# Edits to a nanobody directed at a Saprospirales endonuclease domain-containing protein

The target is an endonuclease domain-containing protein from Saprospirales, or possibly one domain of it.

Target sequence: MSYKTVLELARWMRTNPTPAEQIFWSKVRNKKFYGLKFYRQYIIEHSNILGSKSFFISDFYCHQGKTIIEIDGDIHHYQMEYDQLREERLIEMEYNILRFENDLVLNNWNAVESELKRKLLL

Starting nanobody (the binder), numbered sequentially: QVQLVESGGGLVQAGGSLRLSCAASGSISSILILGWYRQAPGKERELVAAIRIENGSLYYADSVKGRFTISRDNAKNTVYLQMNSLKPEDTAVYYCAAILSRFLDFYWGQGTQVTVSS

Co-folded model of the target and the binder:
Amino acid sequence: MSYKTVLELARWMRTNPTPAEQIFWSKVRNKKFYGLKFYRQYIIEHSNILGSKSFFISDFYCHQGKTIIEIDGDIHHYQMEYDQLREERLIEMEYNILRFENDLVLNNWNAVESELKRKLLL
Amino acid sequence: QVQLVESGGGLVQAGGSLRLSCAASGSISSILILGWYRQAPGKERELVAAIRIENGSLYYADSVKGRFTISRDNAKNTVYLQMNSLKPEDTAVYYCAAILSRFLDFYWGQGTQVTVSS
């Protein structure tokens, strides 16, 4: 997979967010969340096998705590087993992964905010 | 775990139209992005059009905007590419692609040839 293709996908998803992604971004953009900078559709190279690179695109990323943030819809629940070994690869690379359900982001930002504070500001 | 079967390619004169179809089967509930890439001889495979399944948002490469339309039949797990006002530079093998996860695992169809004669 070329990095150019990964960039095109990331840029497209940044400009075409889901409703939950849009709400999350509205709360954290421009360092509004306790001065922390968040990135959207952040690209991580997680392997390079004989020059063949593999990438992950997170929904959000914060350098504080090297933290990946995933906003999970219905599709993600069906993919959990498929992705399990690759998530372990990210953990081996010392990334932390926070997951929020779409409904929580859409309907209960206070709960999302509390978990973010607990993980990012301790 | 996903199988993709393309159809609808062929030879067409410039200005003509074709409709490509791609039927997805297998672990299709996991598909994040479904779309079309193309590869002309000696060129890299390039993204043409795609649908983000979660929110229905559409992507078109600049070279095809206004001429190509991607659509999806959810009941049949089929994606279509309506190609209008075809040009010789649209000549390529067109590949259906499914991206199953944020780890960017691509599943590819076998490809269907589109040839646009002047």
């Amino acid at each position: 997979m070329s990095y150019k293709t990964v960039l095109e996908l990331a840029r497209w998803m940044r400009t075409n967010p889901t409703p939950a992604e849009q709400i999350f971004w509205s709360k954290v953009r421009n360092k509004k969340f306790y001065g922390l900078k968040f990135y959207r559709q952040y690209i991580i190279e997680h392997s390079n096998i004989l020059g063949s690179k593999s990438f992950f695109i997170s929904d959000f990323y914060c350098h504080q705590g090297k933290t990946i943030i995933e906003i999970d819809g219905d599709i993600h629940h069906y993919q959990m087993e498929y992705d399990q070994l690759r998530e372990e690869r990210l953990i081996e690379m010392e990334y932390n992964i926070l997951r929020f359900e779409n409904d929580l982001v859409l309907n209960n930002w206070n709960a999302v905010e509390s978990e973010l504070k607990r993980k990012l500001l301790l | 775990q996903v199988q993709l079967v393309e159809s609808g390619g062929g030879l067409v004169q410039a200005g003509g139209s074709l409709r490509l179809s791609c039927a997805a089967s297998g672990s299709i509930s996991s598909i994040l992005i479904l779309g079309w890439y193309r590869q002309a001889p000696g060129k890299e495979r390039e993204l043409v059009a795609a649908i983000r399944i979660e929110n229905g948002s559409l992507y078109y490469a600049d070279s095809v905007k206004g001429r190509f339309t991607i659509s999806r039949d959810n009941a049949k797990n089929t994606v279509y590419l309506q190609m209008n006002s075809l040009k010789p530079e649209d000549t390529a093998v067109y590949y259906c692609a499914a991206i199953l996860s944020r780890f960017l695992d691509f599943y590819w169809g076998q490809g269907t040839q589109v040839t646009v004669s002047s």

All structures and outcomes below are computed predictions, not measurements.

(1) The edits are S to L at position 30 and R to I at position 102. Predicted affinity is far lower than for the starting design, which remains the baseline. In the baseline, CDR1 residue S30 touches target Q79, while CDR3 residue R102 forms salt bridges with target E21 and D59 and hydrogen bonds to target Q41 and the I57 backbone. The mutant cannot be placed reliably on the target. Losing the positive charge is a plausible cause, although the edits are not separated.

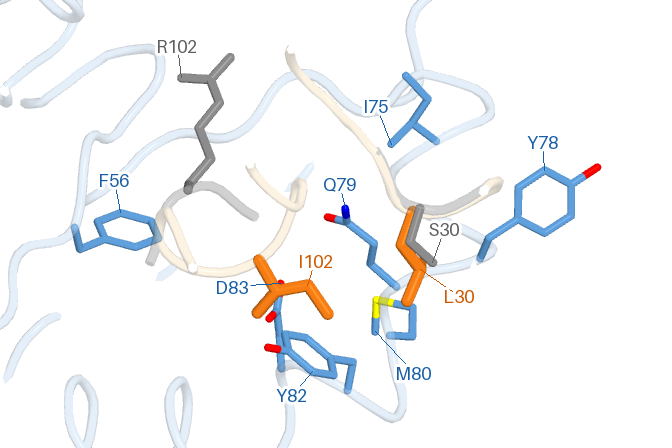
Edits R102I and S30L, laid onto the earlier design's pose near target F56, Y78 and Q79, with old side chains gray, new ones orange and target residues blue. The close-ups each come from a single predicted structure, whose polar contacts are dashed; a bond that most other predictions lack is treated as absent in the text.

(2) The edits are S to T at position 57 and Y to L at position 59, both in CDR2. Predicted affinity is about the same, and the baseline is kept. Binder T57 lies against target N16 as serine does, and binder L59 takes over the contact with target W12. That contact apparently does not require an aromatic ring.

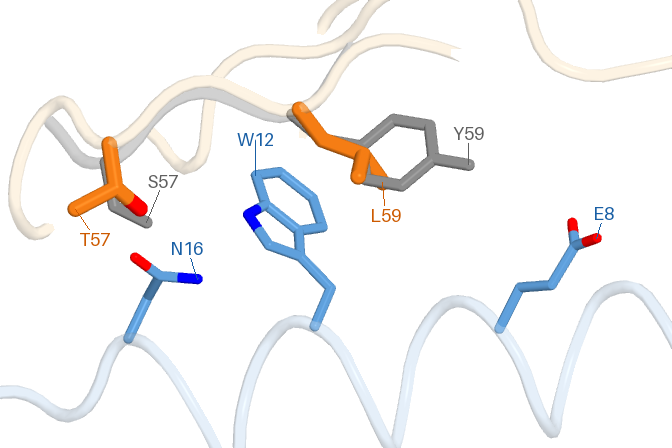
Edits S57T and Y59L with target E8, W12 and N16.

(3) Changing S to I at position 57 and F to M at position 106 is predicted to impair binding, so neither edit is kept. The new side chains retain their partners, target N16 and M1 respectively. Elsewhere, binder Y37 leaves target T5, and binder R102 loses a hydrogen bond to the target I57 backbone. These losses suggest a shifted fit but do not identify the edit responsible.

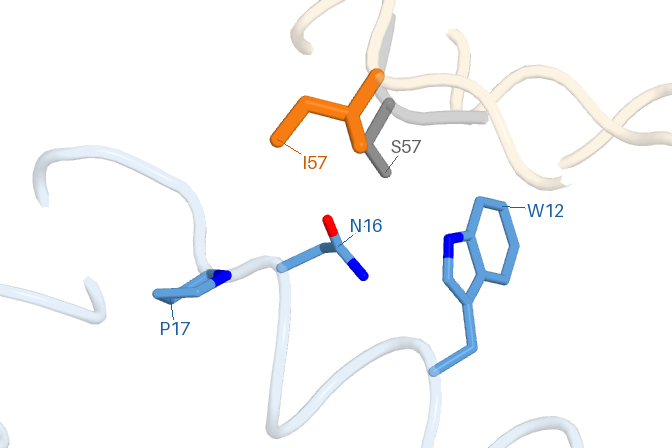
Edit S57I with target W12, N16 and P17.

(4) With S to T at position 30 and Y to T at position 59, expected affinity is essentially unchanged, and the baseline stands. Binder T30 keeps the backbone hydrogen bond to target Q79 and rests on target Y78, while binder T59 still meets target W12. New hydrogen bonds from binder S57 to target W12 and N16 bring no evident net benefit.

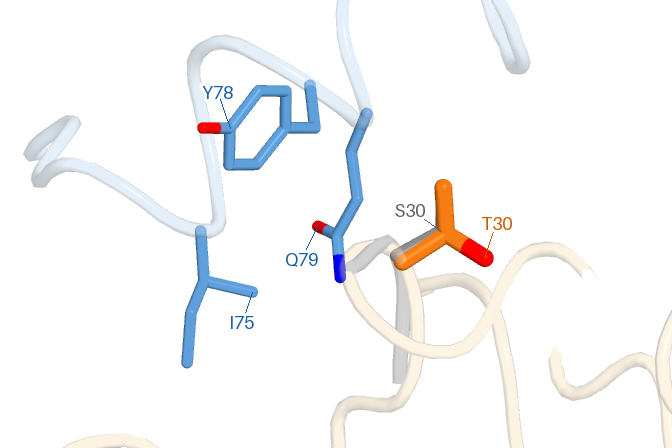
Edit S30T with target I75, Y78 and Q79.

(5) The edits are Y to F at position 59 and L to F at position 100. The mutant is expected to bind about as well as the baseline and is set aside. Binder F59 preserves the contact with target W12. In CDR3, L100 packs against target Y82, whereas F100 only grazes target Q79 and Y82, suggesting that this packing contributes little.

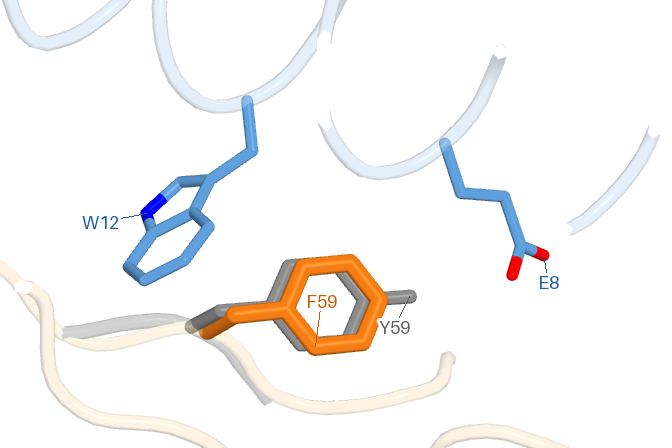
Edit Y59F with target E8 and W12.

(6) The edits are L to F at position 32 and R to K at position 102. This mutant is expected to be a stronger binder and becomes the baseline. In CDR1, L32 hardly reaches the target, but the larger F32 packs against target M13 and Q79. Binder K102 gives up target E21 and Q41, keeps the salt bridge to target D59 and the hydrogen bonds to the target I57 backbone, and pairs with target E70. The added packing may explain the gain, but neither edit is tested alone.

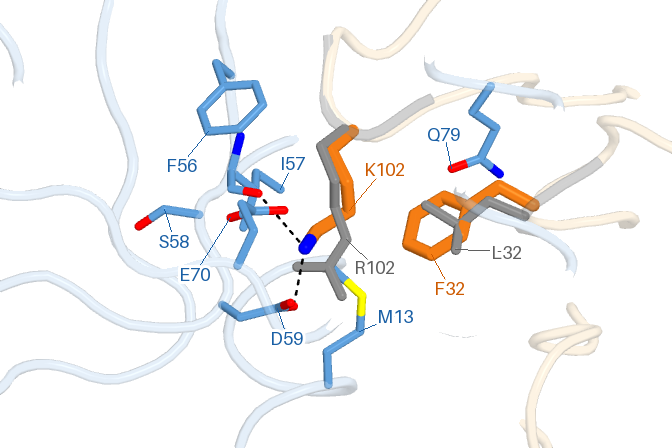
Edits R102K and L32F with target M13, I57, D59, E70 and Q79.

(7) Changing S to M at position 30 and R to F at position 52 is expected to reduce affinity, and the baseline is retained. Binder M30 trades the hydrogen bond to target Q79 for contact with target Y78 and Y82. In CDR2, R52 lies on target W12 and M13, hydrogen bonds to the target N16 backbone and forms a salt bridge with target E21. Binder F52 touches target W12 and N16 but can make neither polar interaction, a likely source of the decline.

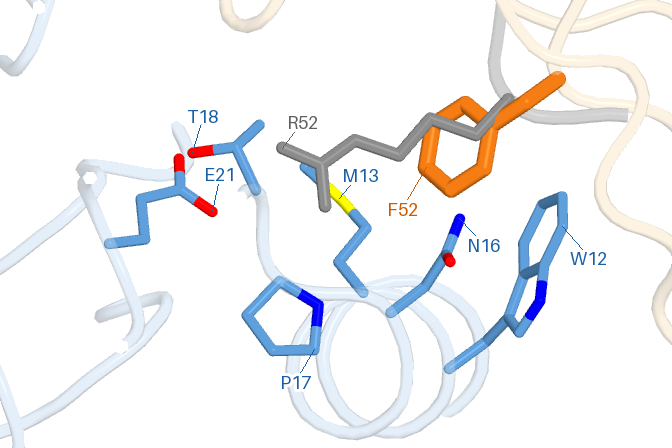
Edit R52F with target W12, M13, N16 and E21.

(8) The edits are Y to S at position 59 and K to E at position 102. Predicted affinity is lower, and both are discarded. Binder S59 still touches target W12. Binder E102 keeps the main-chain hydrogen bond with target I57 but puts a negative charge beside target D59 and E70, where lysine forms salt bridges. Repulsion is the probable explanation, given the earlier tolerance at binder position 59.

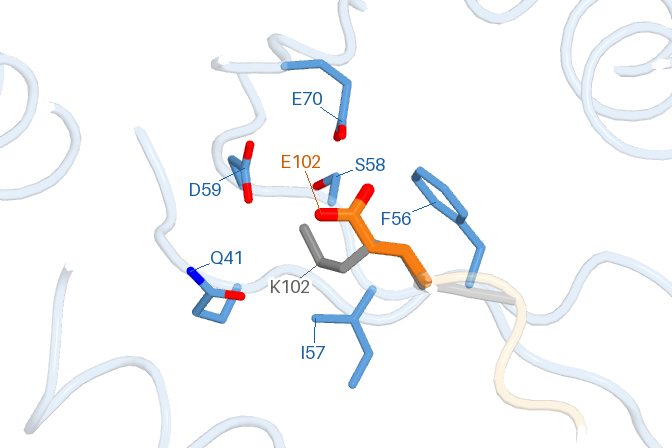
Edit K102E with target F56, I57, D59 and E70.

(9) The single edit S to Q at position 27 leaves predicted affinity about level and is not adopted. This CDR1 serine has no steady partner, and glutamine only brushes target Y82, so the position appears peripheral.

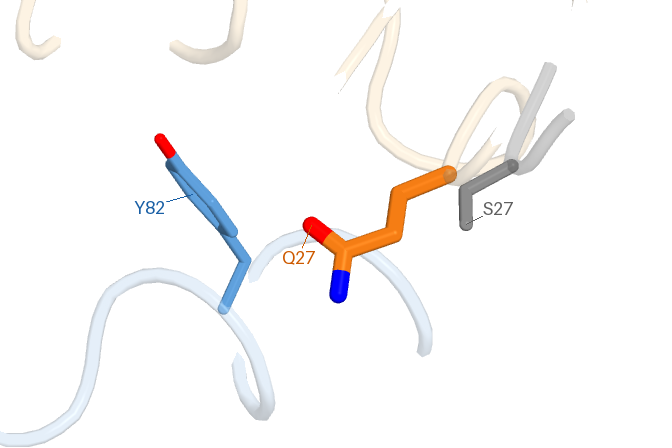
Edit S27Q with target Y82.

(10) Changing L to M at position 58 has no clear effect on predicted binding, and the baseline is kept. Binder L58 hydrogen bonds to target W12 through its backbone, whereas binder M58 makes only slight contact there. The bond seems dispensable in this setting.

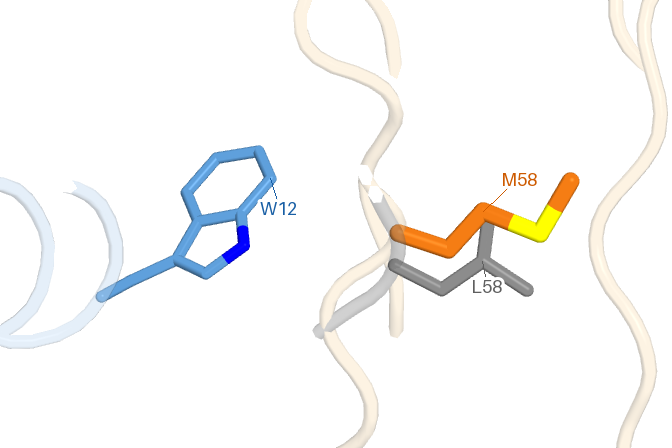
Edit L58M with target W12.

(11) The edits are E to I at position 54 and N to S at position 55. The mutant is expected to be a weaker binder and is not retained. In the baseline, both CDR2 residues rest on target T18, and binder N55 hydrogen bonds to the target N16 backbone. Binder I54 instead meets target D74, and the shorter S55 has no steady partner. Release of this target loop probably accounts for the loss.

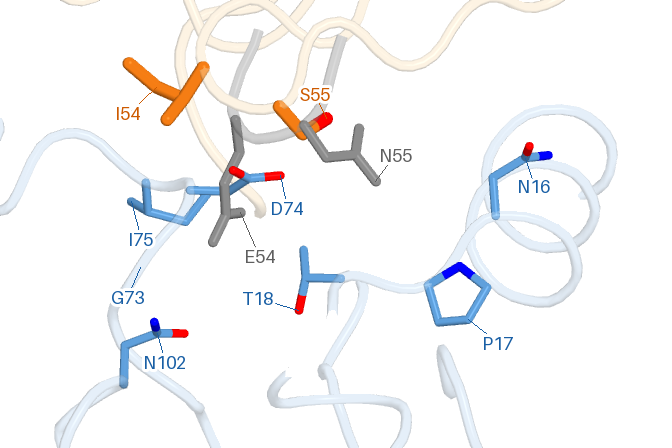
Edits E54I and N55S with target N16, P17, T18 and D74.

(12) Changing I to P at position 51 and I to V at position 53 is predicted to impair binding greatly, so the baseline stands. Binder position 51 is marginal to the interface either way, and the smaller V53 loses most of the contact with target I75. Binder I33 and A50 also leave target W12, and binder E54 leaves target T18. Proline lacks a backbone NH and may distort the strand supporting CDR2, although its effect is not isolated.

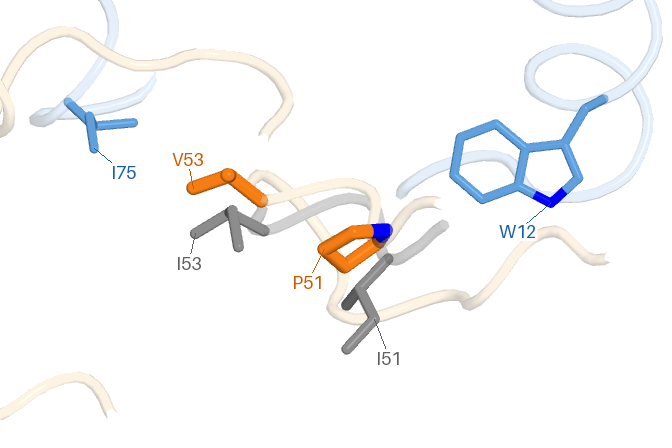
Edits I53V and I51P with target W12 and I75.

(13) With S to D at position 57 and D to Y at position 105, predicted affinity is lower, and neither edit is carried forward. Binder D57 adds a hydrogen bond to target N16. In CDR3, Y105 replaces a salt bridge to target R86 with a hydrogen bond and packs on target Y82 and R86. However, binder R52, I53 and E54 lose contact with target M13, I75 and T18 respectively, so a loosened CDR2 may outweigh the additions.

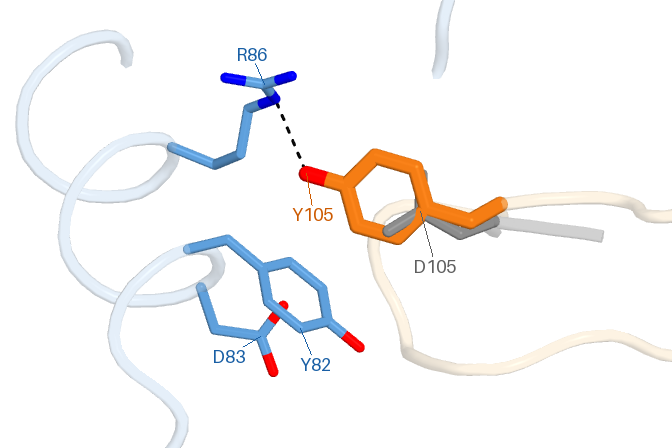
Edit D105Y with target Y82, D83 and R86.

(14) The edits are S to Q at position 27 and D to Q at position 105. Expected affinity is comparable to that of the baseline, which is retained. Binder Q27 has no steady partner. Binder D105 pairs with target R86 but also sits near the like-charged target D83, whereas neutral Q105 simply rests on target Y82. The lost attraction and the relieved repulsion may roughly cancel.

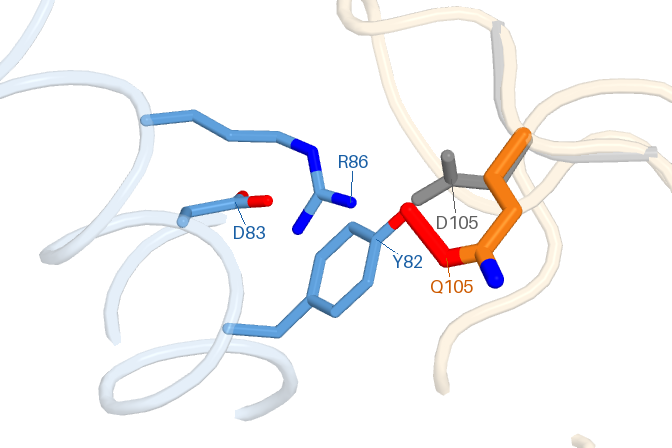
Edit D105Q with target Y82, D83 and R86.

(15) The single edit F to Y at position 106 is predicted to improve binding, and this mutant becomes the baseline. Both CDR3 rings lie against target M1, and the added hydroxyl shows no hydrogen bond to the target. Binder I99 now also reaches target M1 and binder L104 gains target F55, while binder I53 leaves target I75. CDR3 may be seated better, but the contacts do not show how the hydroxyl achieves this.

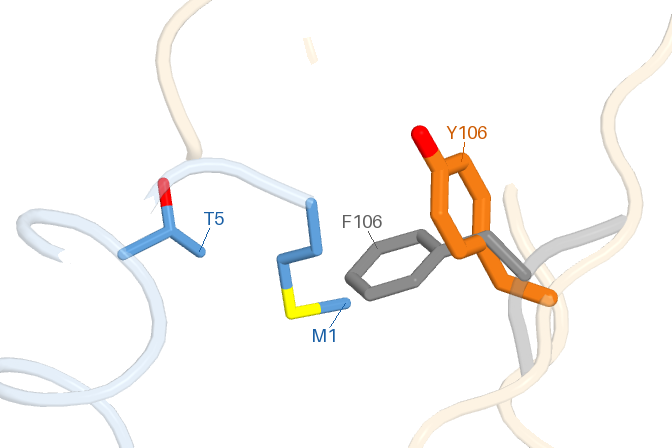
Edit F106Y with target M1 and T5.

(16) The edits are R to K at position 52 and S to H at position 57. Predicted affinity is much lower, and the baseline is kept. Binder H57 adds a hydrogen bond to target N16, but binder K52 retains only target W12, losing target M13 and the salt bridge to target E21. Binder E54 and N55 also lose contacts with the target's N16–T18 loop. Together with mutant 7, this suggests that charge alone cannot replace arginine's reach and flat guanidinium group, although the bulkier histidine may contribute.

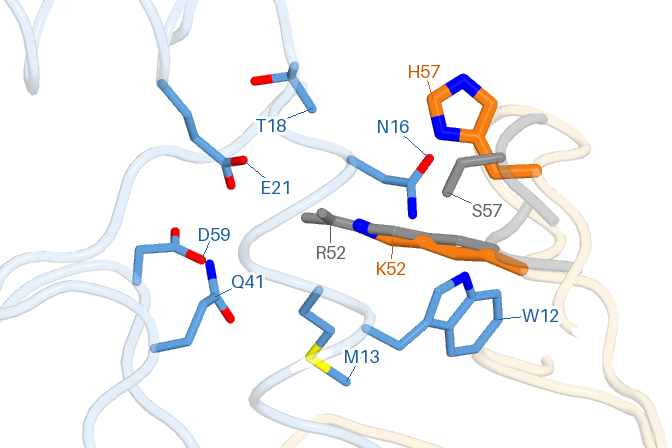
Edits R52K and S57H with target W12, M13, N16 and E21.

(17) Changing K to R at position 102 and D to N at position 105 is expected to enhance affinity, and both edits are kept. The restored arginine holds target D59 and the I57 backbone as lysine does, and adds a salt bridge to target E21 and hydrogen bonds to target Q41 and the S58 backbone. Binder N105 gives up the salt bridge to target R86 and rests on target Y82. Arginine's wider network plausibly drives the gain, though the edits are not separated.

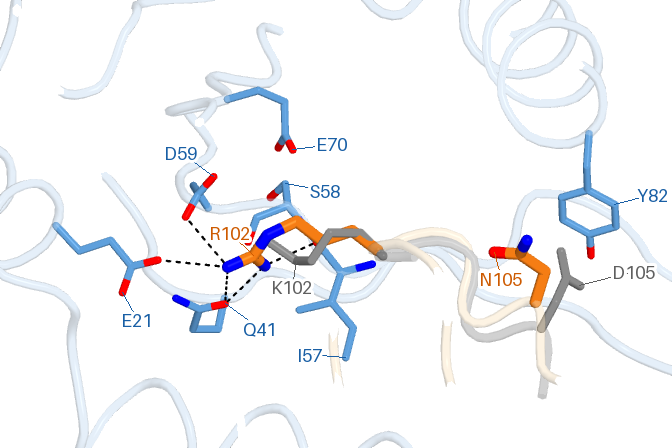
Edits K102R and D105N with target E21, Q41, S58, D59 and Y82.

Mutant 17 is the best design overall, with a confidently modelled interface and far higher predicted affinity than the start. Its net edits are L to F at position 32, D to N at position 105 and F to Y at position 106.

Final sequence: QVQLVESGGGLVQAGGSLRLSCAASGSISSIFILGWYRQAPGKERELVAAIRIENGSLYYADSVKGRFTISRDNAKNTVYLQMNSLKPEDTAVYYCAAILSRFLNYYWGQGTQVTVSS

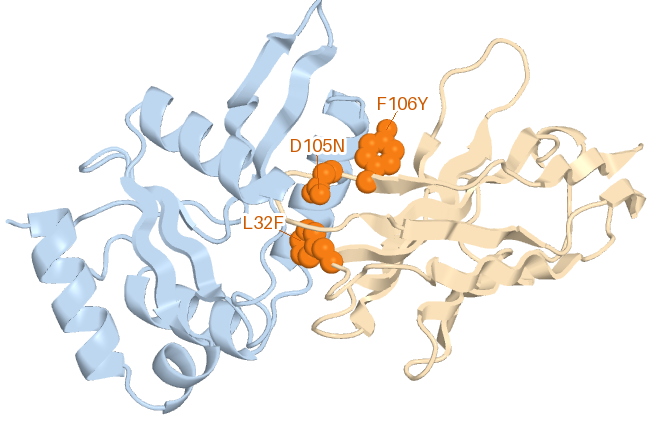
The final complex, with the target pale blue, the binder pale orange and side chains that differ from the start as orange spheres.

The predictions favor arginine at binder positions 52 and 102, facing the acidic patch formed by target E21 and D59, with lysine also workable at 102. They favor F32 against target M13, Y106 against target M1, and E54 and N55 along the target's N16–T18 loop. Binder F103 and L104, never edited, supply broad hydrophobic packing, the former around target F56 and L90 and the latter around target V6 and I57. Binder position 59 accepts varied side chains beside target W12, and position 105 accepts a neutral amide.

On the evidence of paired edits, the predictions disfavor an acidic or hydrophobic residue at binder position 102, replacement of R52, and proline at position 51. Serine or threonine is the safer choice at binder position 57, since every mutant with another residue there has lower predicted affinity.